A surface with acidic and basic side chains side by side poses an awkward problem for an antibody, since a charge that attracts one residue may repel the next. The site considered here, on the DUF2267 domain-containing protein of Arcobacter arenosus, spreads such a mixture across helices and loops. All structures and outcomes below are computed, and none has been tested by experiment.

The target sequence is: MPVPPEYRVAQQVFESFMKDAAIECNVQTTHMVYNIVVGVFHTFRRRLAFKEAIEFAYVLPPLILALFIAEWDVEEKQVPFKDREEMTKEVKSVRHEHNFSPDTAIINVATALRKHVNIRDFDNYLSKLSKEAQDYWNTK

The starting antibody Fv is: VH: EVQLVESGGGLVQPGGSLRLSCAASGFSINDFSIHWVRKAPGKGLEWVARIFAGGGTTRYADSVKGRFTISADTSKNTAYLQMNSLRAEDTAVYYCSRDLDLAHAALGYWGQGTLVTVSS VL: DIQMTQSPSSLSASVGDRVTITCRASQDIGYFLAWYQEKPGKAPKLLIYSADDLQSGVPSRFSGSRSGTDFTLTISSLQPEDFATYYCQQLSSPPYTFGQGTKVEIK

Backbone model:
């Protein structure tokens, strides 16, 4: 039986996303870009209700979805969106000894992610979320 | 460890101006939001303004918008509240405070307050 | 603006009493609510954040809860040092409005 297409290409999509994120963030190692992406994803995830976060994950490619839901304390309480600049300080705090996120990390990761999602499905689901959630992924 | 010290309060006539200072220690104001909250005699707490110095963003209560300006000098680790066109209803103890942590917006740390009296 | 309606405005209670103070938000604010204690001549002190999380150093007799847009601060057994004014504050969106306060007095 053939594997569904999205799983056959999952590793390639993930690697391409990480490469694009590294280029956008101007970092040179897999470890650096991994921590930046984790920071951006988990800072966003923490602002969503559990159901919203799972449904957002559904619009992500399989291995990017896996990264989005990784290391999730499902008992954590939702926190409010702050200004993007404020949330970037939170992004930088993720494993801070190993996190070299630029001040533009959120927009940089958003730019990379939008190249690797079905943009119609992604924007359609975002439109069901708060204005602040939509703004988080806005690349202008 | 975390400390906030307000200064600059005093007596001022209506229509006058006054600048309050909030000197921070134990953390960088570049990393956290600083808020001003006031308590007028016989009234409750009122949120006035906030600044995030790291990104230069500010927010104001409608009651002070256009008259008050919040600012920061990160080299001195100090926030300021410039109060112009002062009115009798601006009489209050003014507190500065900081967010609890990077994720939570609750006001976890407070200064001692400085009194502003607007009276003719 | 989000209005926070706090009740009662004041109450009288005895040491050992269970005290309940409520806040109602004018719209959904999630869990983005904090409770503060204020004593005369002193700065406010954070008691509860995220509606029901106890701040470090705050006695366990204080607790918070949420039901929709209704929030409750409970003091399970009132102590002499708990006579103060209590405020809720919403943290969902600016302006970050406070309730009008509840004064807890000795009966």
């Amino acid at each position: 039986m053939p594997v569904p297409p999205e799983y056959r290409v999952a590793q390639q999509v993930f690697e391409s996303f990480m490469k694009d994120a590294a280029i956008e963030c101007n970092v040179q190692t897999t470890h650096m870009v991994y921590n930046i992406v984790v920071g951006v994803f988990h800072t966003f995830r923490r602002r969503l209700a559990f159901k919203e976060a799972i449904e957002f994950a559904y619009v992500l490619p399989p291995l990017i979805l896996a990264l989005f839901i990784a290391e999730w304390d499902v008992e954590e309480k939702q926190v409010p969106f702050k200004d993007r600049e404020e949330m970037t300080k939170e992004v930088k705090s993720v494993r801070h000894e190993h996190n070299f996120s630029p001040d533009t990390a959120i927009i940089n990761v958003a730019t990379a992610l939008r190249k690797h999602v079905n943009i119609r499905d992604f924007d359609n689901y975002l439109s069901k979320l708060s204005k602040e959630a939509q703004d988080y992924w806005n690349t202008k | 460890e975390v400390q906030l010290v307000e200064s600059g309060g005093g007596l001022v006539q209506p229509g006058g101006s006054l600048r309050l200072s909030c000197a921070a220690s134990g953390f960088s104001i570049n990393d956290f939001s600083i808020h001003w909250v006031r308590k007028a005699p016989g009234k409750g707490l009122e949120w006035v303004a906030r600044i995030f110095a790291g990104g230069g963003t500010t927010r104001y209560a409608d009651s002070v918008k256009g008259r008050f300006t919040i600012s920061a000098d990160t080299s001195k680790n100090t926030a300021y509240l410039q109060m112009n066109s002062l009115r009798a209803e601006d009489t209050a103890v003014y507190y500065c405070s900081r967010d609890l942590d990077l994720a939570h917006a609750a006001l976890g740390y407070w200064g001692q307050g400085t009194l502003v009296t607007v009276s003719s | 603006d989000i209005q926070m309606t706090q009740s009662p405005s004041s109450l009288s209670a005895s040491v050992g009493d269970r005290v309940t103070i409520t806040c109602r938000a004018s719209q959904d604010i999630g869990y983005f609510l904090a409770w503060y204690q204020e004593k005369p001549g002193k700065a406010p002190k954070l008691l509860i954040y995220s509606a029901d999380d106890l701040q470090s150093g705050v006695p366990s007799r204080f607790s918070g809860s949420r039901s929709g847009t209704d929030f409750t601060l409970t003091i399970s057994s009132l102590q002499p040092e708990d006579f103060a004014t209590y405020y809720c504050q919403q943290l969902s969106s600016p302006p970050y409005t406070f309730g009008q306060g509840t004064k807890v007095e000795i009966k």

Numbering runs sequentially along each chain. Each variant is built on the best design so far, called the template, and compared with it. The starting design has no reliably predicted placement on the target.

With heavy-chain F52M, the variant comes out behind in the prediction. The swap replaces an aromatic ring in CDR-H2 with a flexible thioether. Neither version docks convincingly, so no contact can explain the difference.

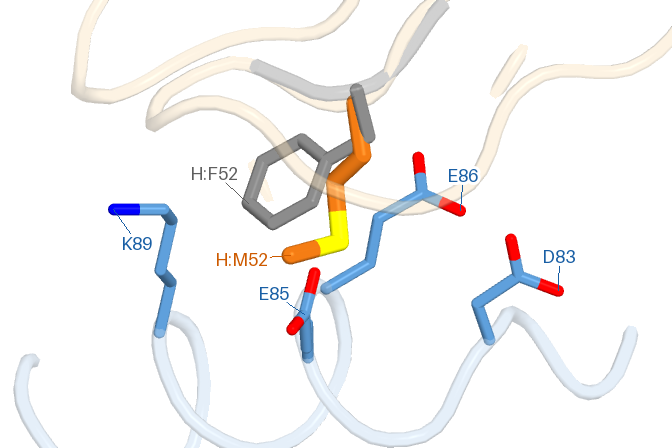
Heavy-chain F52M near target D83, E85, E86 and K89, with the old side chain gray, the new one orange and the target's residues blue. Throughout, dashed lines are the polar contacts of just the one model drawn; only those that persist from model to model count as bonds in the text.

Heavy-chain N30D + S33A + H104S + G108A also falls behind. CDR-H1 gains an acid and loses a hydroxyl, while CDR-H3 gives up an imidazole and a flexible glycine. The placement remains uncertain, and the effects cannot be separated.

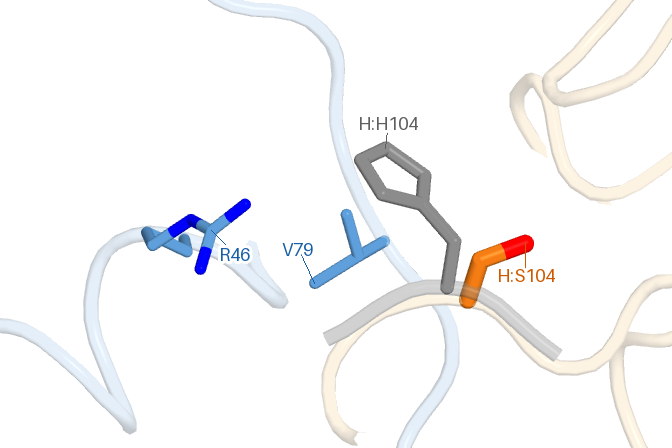
Heavy-chain H104S with target R46 and V79.

Combining heavy-chain N30T + R59L with light-chain F32S + L91F puts the design behind the template. A positive charge leaves CDR-H2, and the light chain loses a ring in CDR-L1 while gaining one in CDR-L3. No dependable interface emerges.

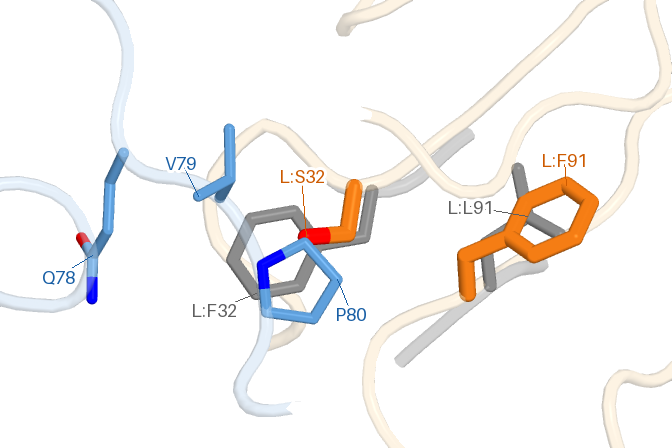
Light-chain F32S + L91F with target Q78, V79 and P80.

Heavy-chain G54D comes out behind. It adds a carboxylate to a glycine-rich stretch of CDR-H2, but without a settled pose the acid has no identifiable partner.

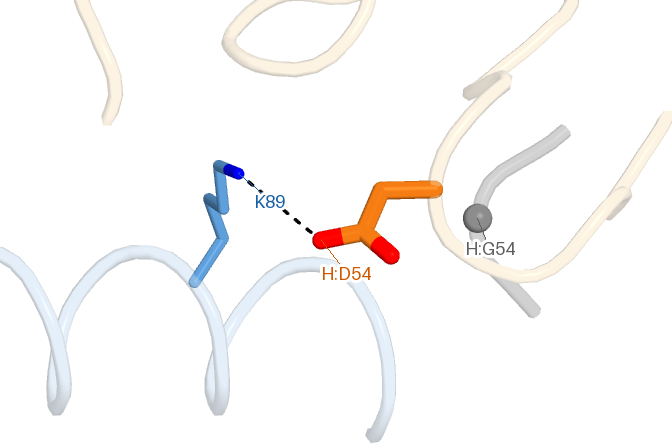
Heavy-chain G54D with target K89.

The prediction places heavy-chain N30D + S33A + L102I + A103G behind as well. Here the CDR-H1 swaps accompany a beta-branched side chain and a looser backbone in CDR-H3. Docking is still unresolved, leaving the cause unknown.

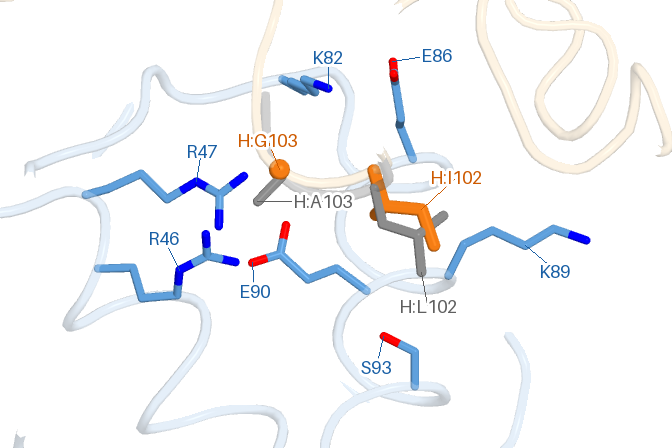
Heavy-chain L102I + A103G amid target R46, R47, K82, E86, K89 and E90.

Heavy-chain I34M + L102Y + A103D with light-chain G30N trails the template. The swaps put a phenol and an acid in CDR-H3, a methionine in CDR-H1 and an amide in CDR-L1, without producing a trustworthy pose.

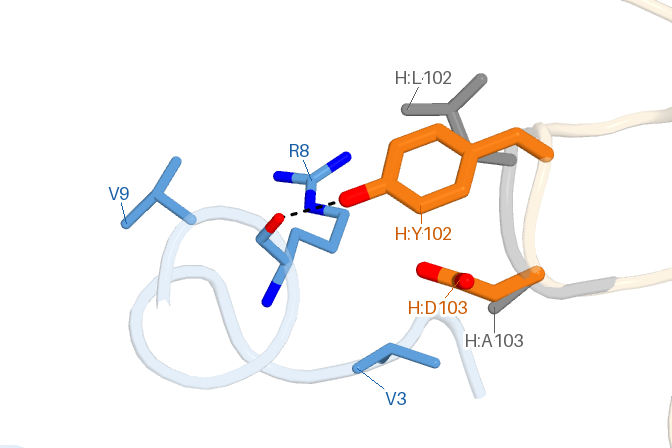
Heavy-chain L102Y + A103D near target V3, R8 and V9, with the old binder laid onto the new pose.

Light-chain G30N alone comes out far ahead in the prediction. The antibody now takes a defined position, with the new CDR-L1 amide hydrogen-bonded to target Q78. Glycine has no side chain to offer there, so this bond plausibly helps anchor the loop, and asparagine may also limit its flexibility. The previous variant contains the same swap, which suggests that its heavy-chain changes collectively mask the benefit. This design becomes the template.

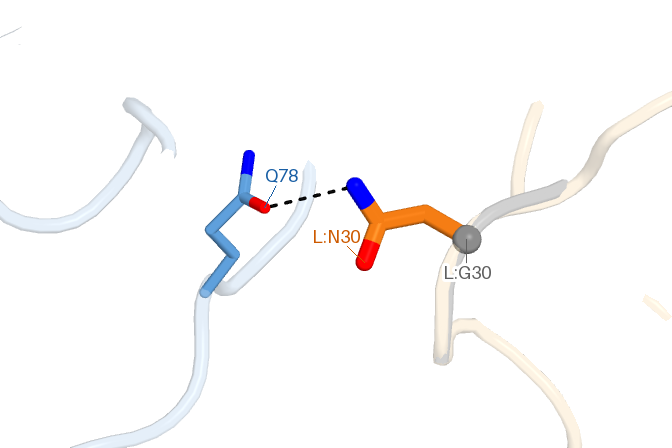
Light-chain G30N with target Q78.

Heavy-chain G55H drops the design far behind. The CDR-H2 glycine only grazes target E85, yet with histidine the defined pose disappears. Losing so slight a contact is an unlikely cause; the loop may instead depend on glycine's small size or backbone freedom.

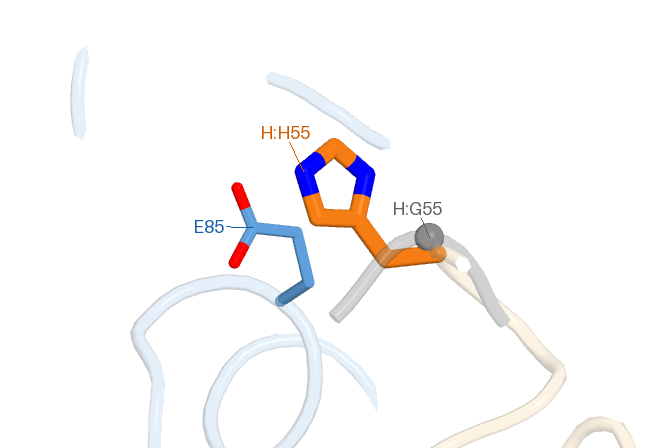
Heavy-chain G55H with target E85.

Heavy-chain N30Y + T57W + A103W with light-chain F32Q lands far behind. In the template, heavy-chain N30 brushes target K89, heavy-chain T57 packs against and hydrogen-bonds to target D83, and heavy-chain A103 rests on target V79. Light-chain F32 covers target Q78, V79 and P80. The variant has no reliable pose. Crowding by the new rings and loss of the phenylalanine's packing are both plausible, but neither is isolated.

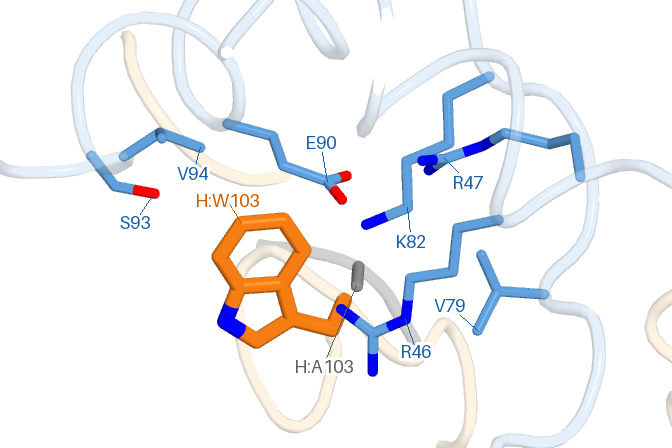
Heavy-chain A103W amid target R46, R47, V79, K82 and E90, with the variant laid onto the earlier design's pose.

For heavy-chain D99Q, the prediction is again far behind. This CDR-H3 aspartate forms a salt bridge with target K82 while lying close to the like charge of target E86. A longer, neutral glutamine would relieve that repulsion but forfeit the bridge, and the docking becomes uncertain. The attraction appears to matter more.

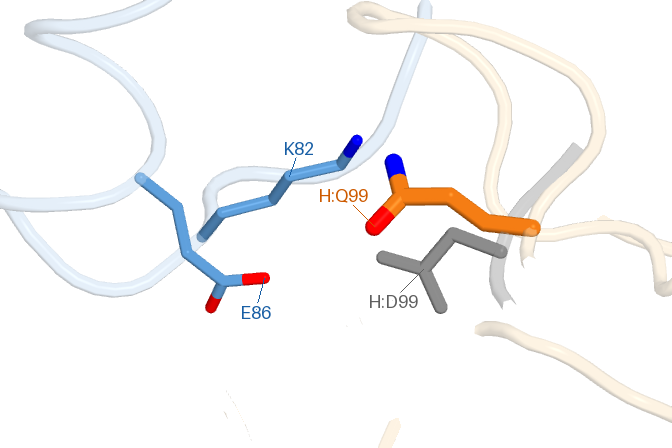
Heavy-chain D99Q with target K82 and E86.

Heavy-chain L102H comes out ahead and is carried forward. Both leucine and histidine at this CDR-H3 position pack against target K89 and E90 and make a backbone hydrogen bond to target K82, so the contacts do not explain the gain. A compact polar ring may simply suit those charged neighbours better than a hydrocarbon does.

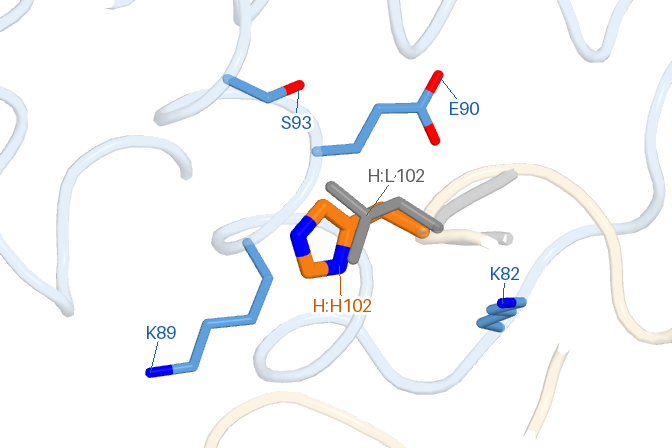
Heavy-chain L102H with target K82, K89, E90 and S93.

Heavy-chain S33A + G54D + L100M with light-chain P94Y moves ahead in the prediction. Heavy-chain D54 packs against target K89 and forms a salt bridge with it, where glycine had no lasting contact, though it also approaches the acidic target D103. Heavy-chain A33 gives up serine's hydrogen bond to target E86 and just skims that residue, and heavy-chain D31 stops packing on K89. Heavy-chain position 100 and light-chain position 94 make no persistent contact before or after.

The new bridge is an appealing explanation, but G54D alone fell behind on the starting design, so either its context or its companions matter. All four swaps enter the template.

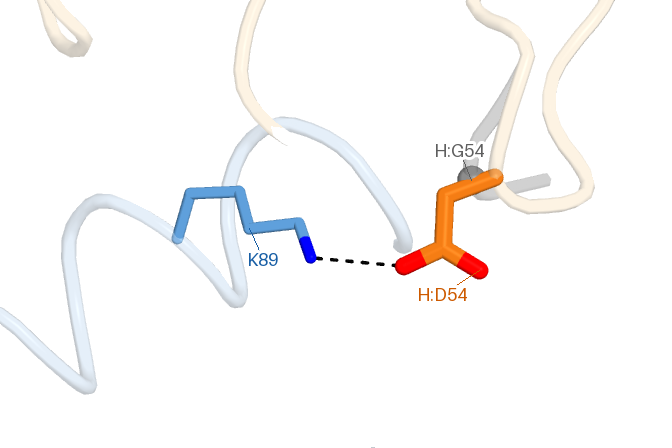
Heavy-chain G54D with target K89.

Heavy-chain D31S with light-chain N30D + F32V + D53F comes out far behind. The swaps remove the acids that pair heavy-chain D31 with target K89 and light-chain D53 with target K77. They also make the amide facing target Q78 an acid and shrink the ring lying over Q78, V79 and P80. The pose is no longer dependable, and any of these changes could contribute.

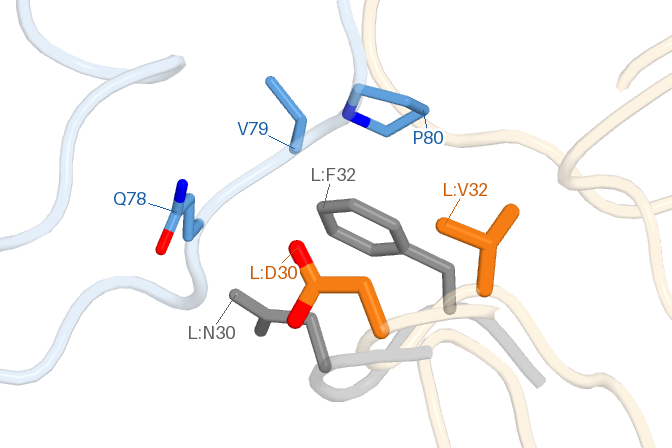
Light-chain N30D + F32V with target Q78, V79 and P80.

Heavy-chain N30R is about level with the template, which stays unchanged. The asparagine's backbone hydrogen bond to target K89 gives way to a glancing contact. That bond seems dispensable, and the added positive charge finds no partner.

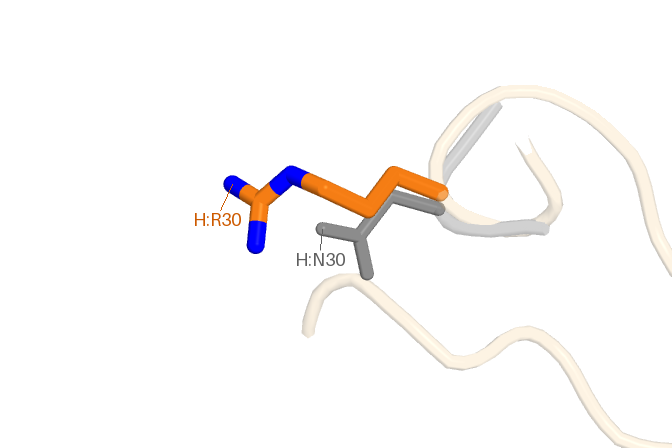
Heavy-chain N30R, with no target residue close enough to be drawn.

Heavy-chain A103Y falls far behind in the prediction. Alanine packs on target V79, whereas tyrosine lies against target R46 and E90 instead. A methyl group against valine is a natural nonpolar match, and the larger ring apparently cannot preserve it. A bigger side chain with new contacts need not make a better fit.

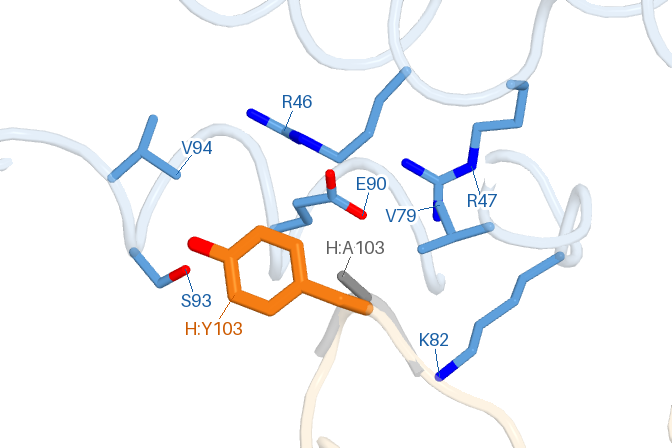
Heavy-chain A103Y amid target R46, R47, V79, K82 and E90.

The variant with heavy-chain D31Q + G55I + G56P + T57S comes out behind. On the heavy chain, Q31 touches target K89 without aspartate's salt bridge. I55 gains packing on target D83 and E85, while P56 loses glycine's light contact with them. S57 keeps a hydrogen bond to D83 but lacks threonine's packing and backbone bond. Elsewhere, heavy-chain R59 gains a salt bridge to D83, and heavy-chain D101 loses its backbone bond to target K82. The losses seem to outweigh the gains, though no single swap can be blamed.

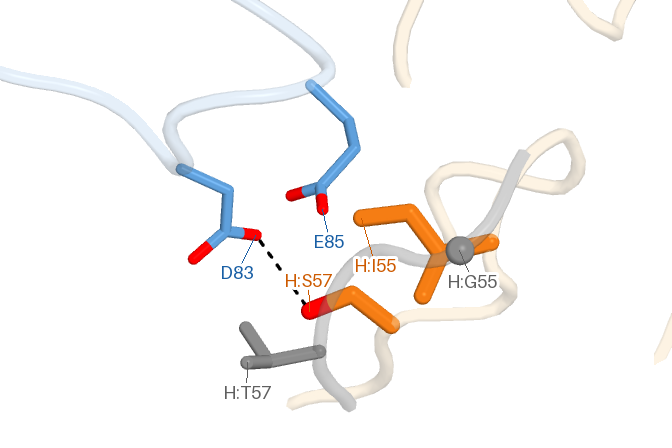
Heavy-chain G55I + T57S with target D83 and E85.

Heavy-chain A33P + M100Y + H102T + A103S ends up far behind. On the heavy chain, P33 packs more fully on target E86, and Y100 still has no stable contact. T102 retains the backbone bond to target K82 but loses the packing on K89 and E90. S103 trades contact with target V79 for a hydrogen bond to R46. Heavy-chain R59 again bridges to target D83, while heavy-chain T57 stops packing there. As with A103Y, leaving V79 accompanies a large setback, although here the other swaps may share responsibility.

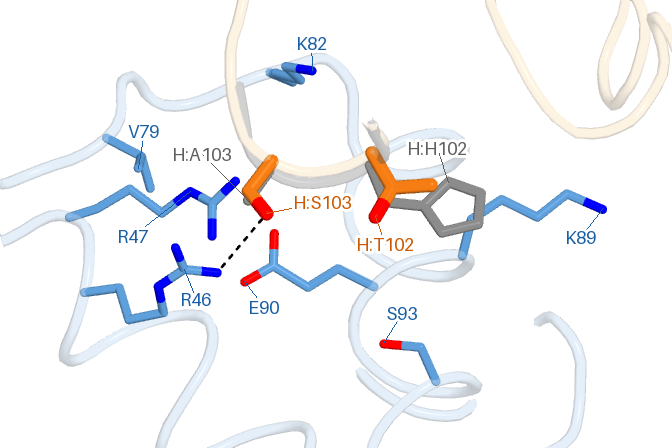
Heavy-chain H102T + A103S amid target R46, V79, K82, K89 and E90.

The best design overall carries heavy-chain S33A + G54D + L100M + L102H and light-chain G30N + P94Y. It comes out far ahead of the start, with a confidently predicted interface.

Its sequence is: VH: EVQLVESGGGLVQPGGSLRLSCAASGFSINDFAIHWVRKAPGKGLEWVARIFADGGTTRYADSVKGRFTISADTSKNTAYLQMNSLRAEDTAVYYCSRDMDHAHAALGYWGQGTLVTVSS VL: DIQMTQSPSSLSASVGDRVTITCRASQDINYFLAWYQEKPGKAPKLLIYSADDLQSGVPSRFSGSRSGTDFTLTISSLQPEDFATYYCQQLSSYPYTFGQGTKVEIK

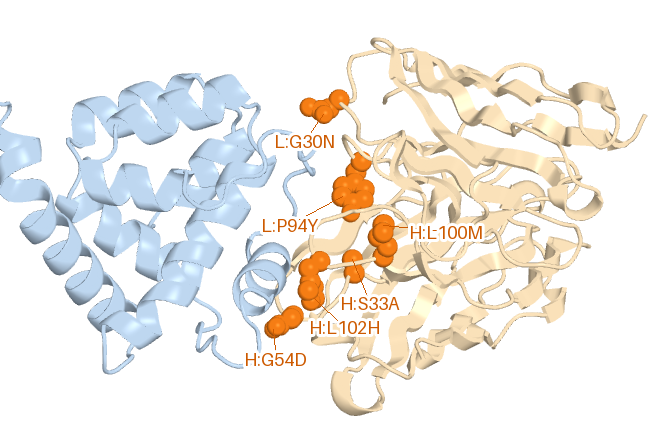
The whole final complex, with the target pale blue, the binder pale orange and side chains that differ from the start as orange spheres.

Against this target, the predictions favor acids placed at its lysines: heavy-chain D99 at K82, heavy-chain D31 and D54 at K89, and light-chain D52 and D53 at K77. Heavy-chain R50 supplies the opposite charge to target D83 and E86, and heavy-chain T57 adds hydrogen bonds to D83. The backbone of heavy-chain D101, H102 and H104 holds target K82.

Around these polar contacts, the modelled interface uses aromatic packing from heavy-chain F52 on target E85, E86 and K89, light-chain Y31 on K77, and light-chain F32 on Q78 through P80. Single swaps give the clearest preferences: an amide at light-chain 30 for target Q78 and, on the heavy chain, an acid at 99, histidine over leucine at 102, glycine over histidine at 55 and a small nonpolar alanine at 103 for target V79. The predictions disfavor neutralizing the acid at target K82, putting bulk at heavy-chain 55 or 103, and giving up several established contacts to gain new ones.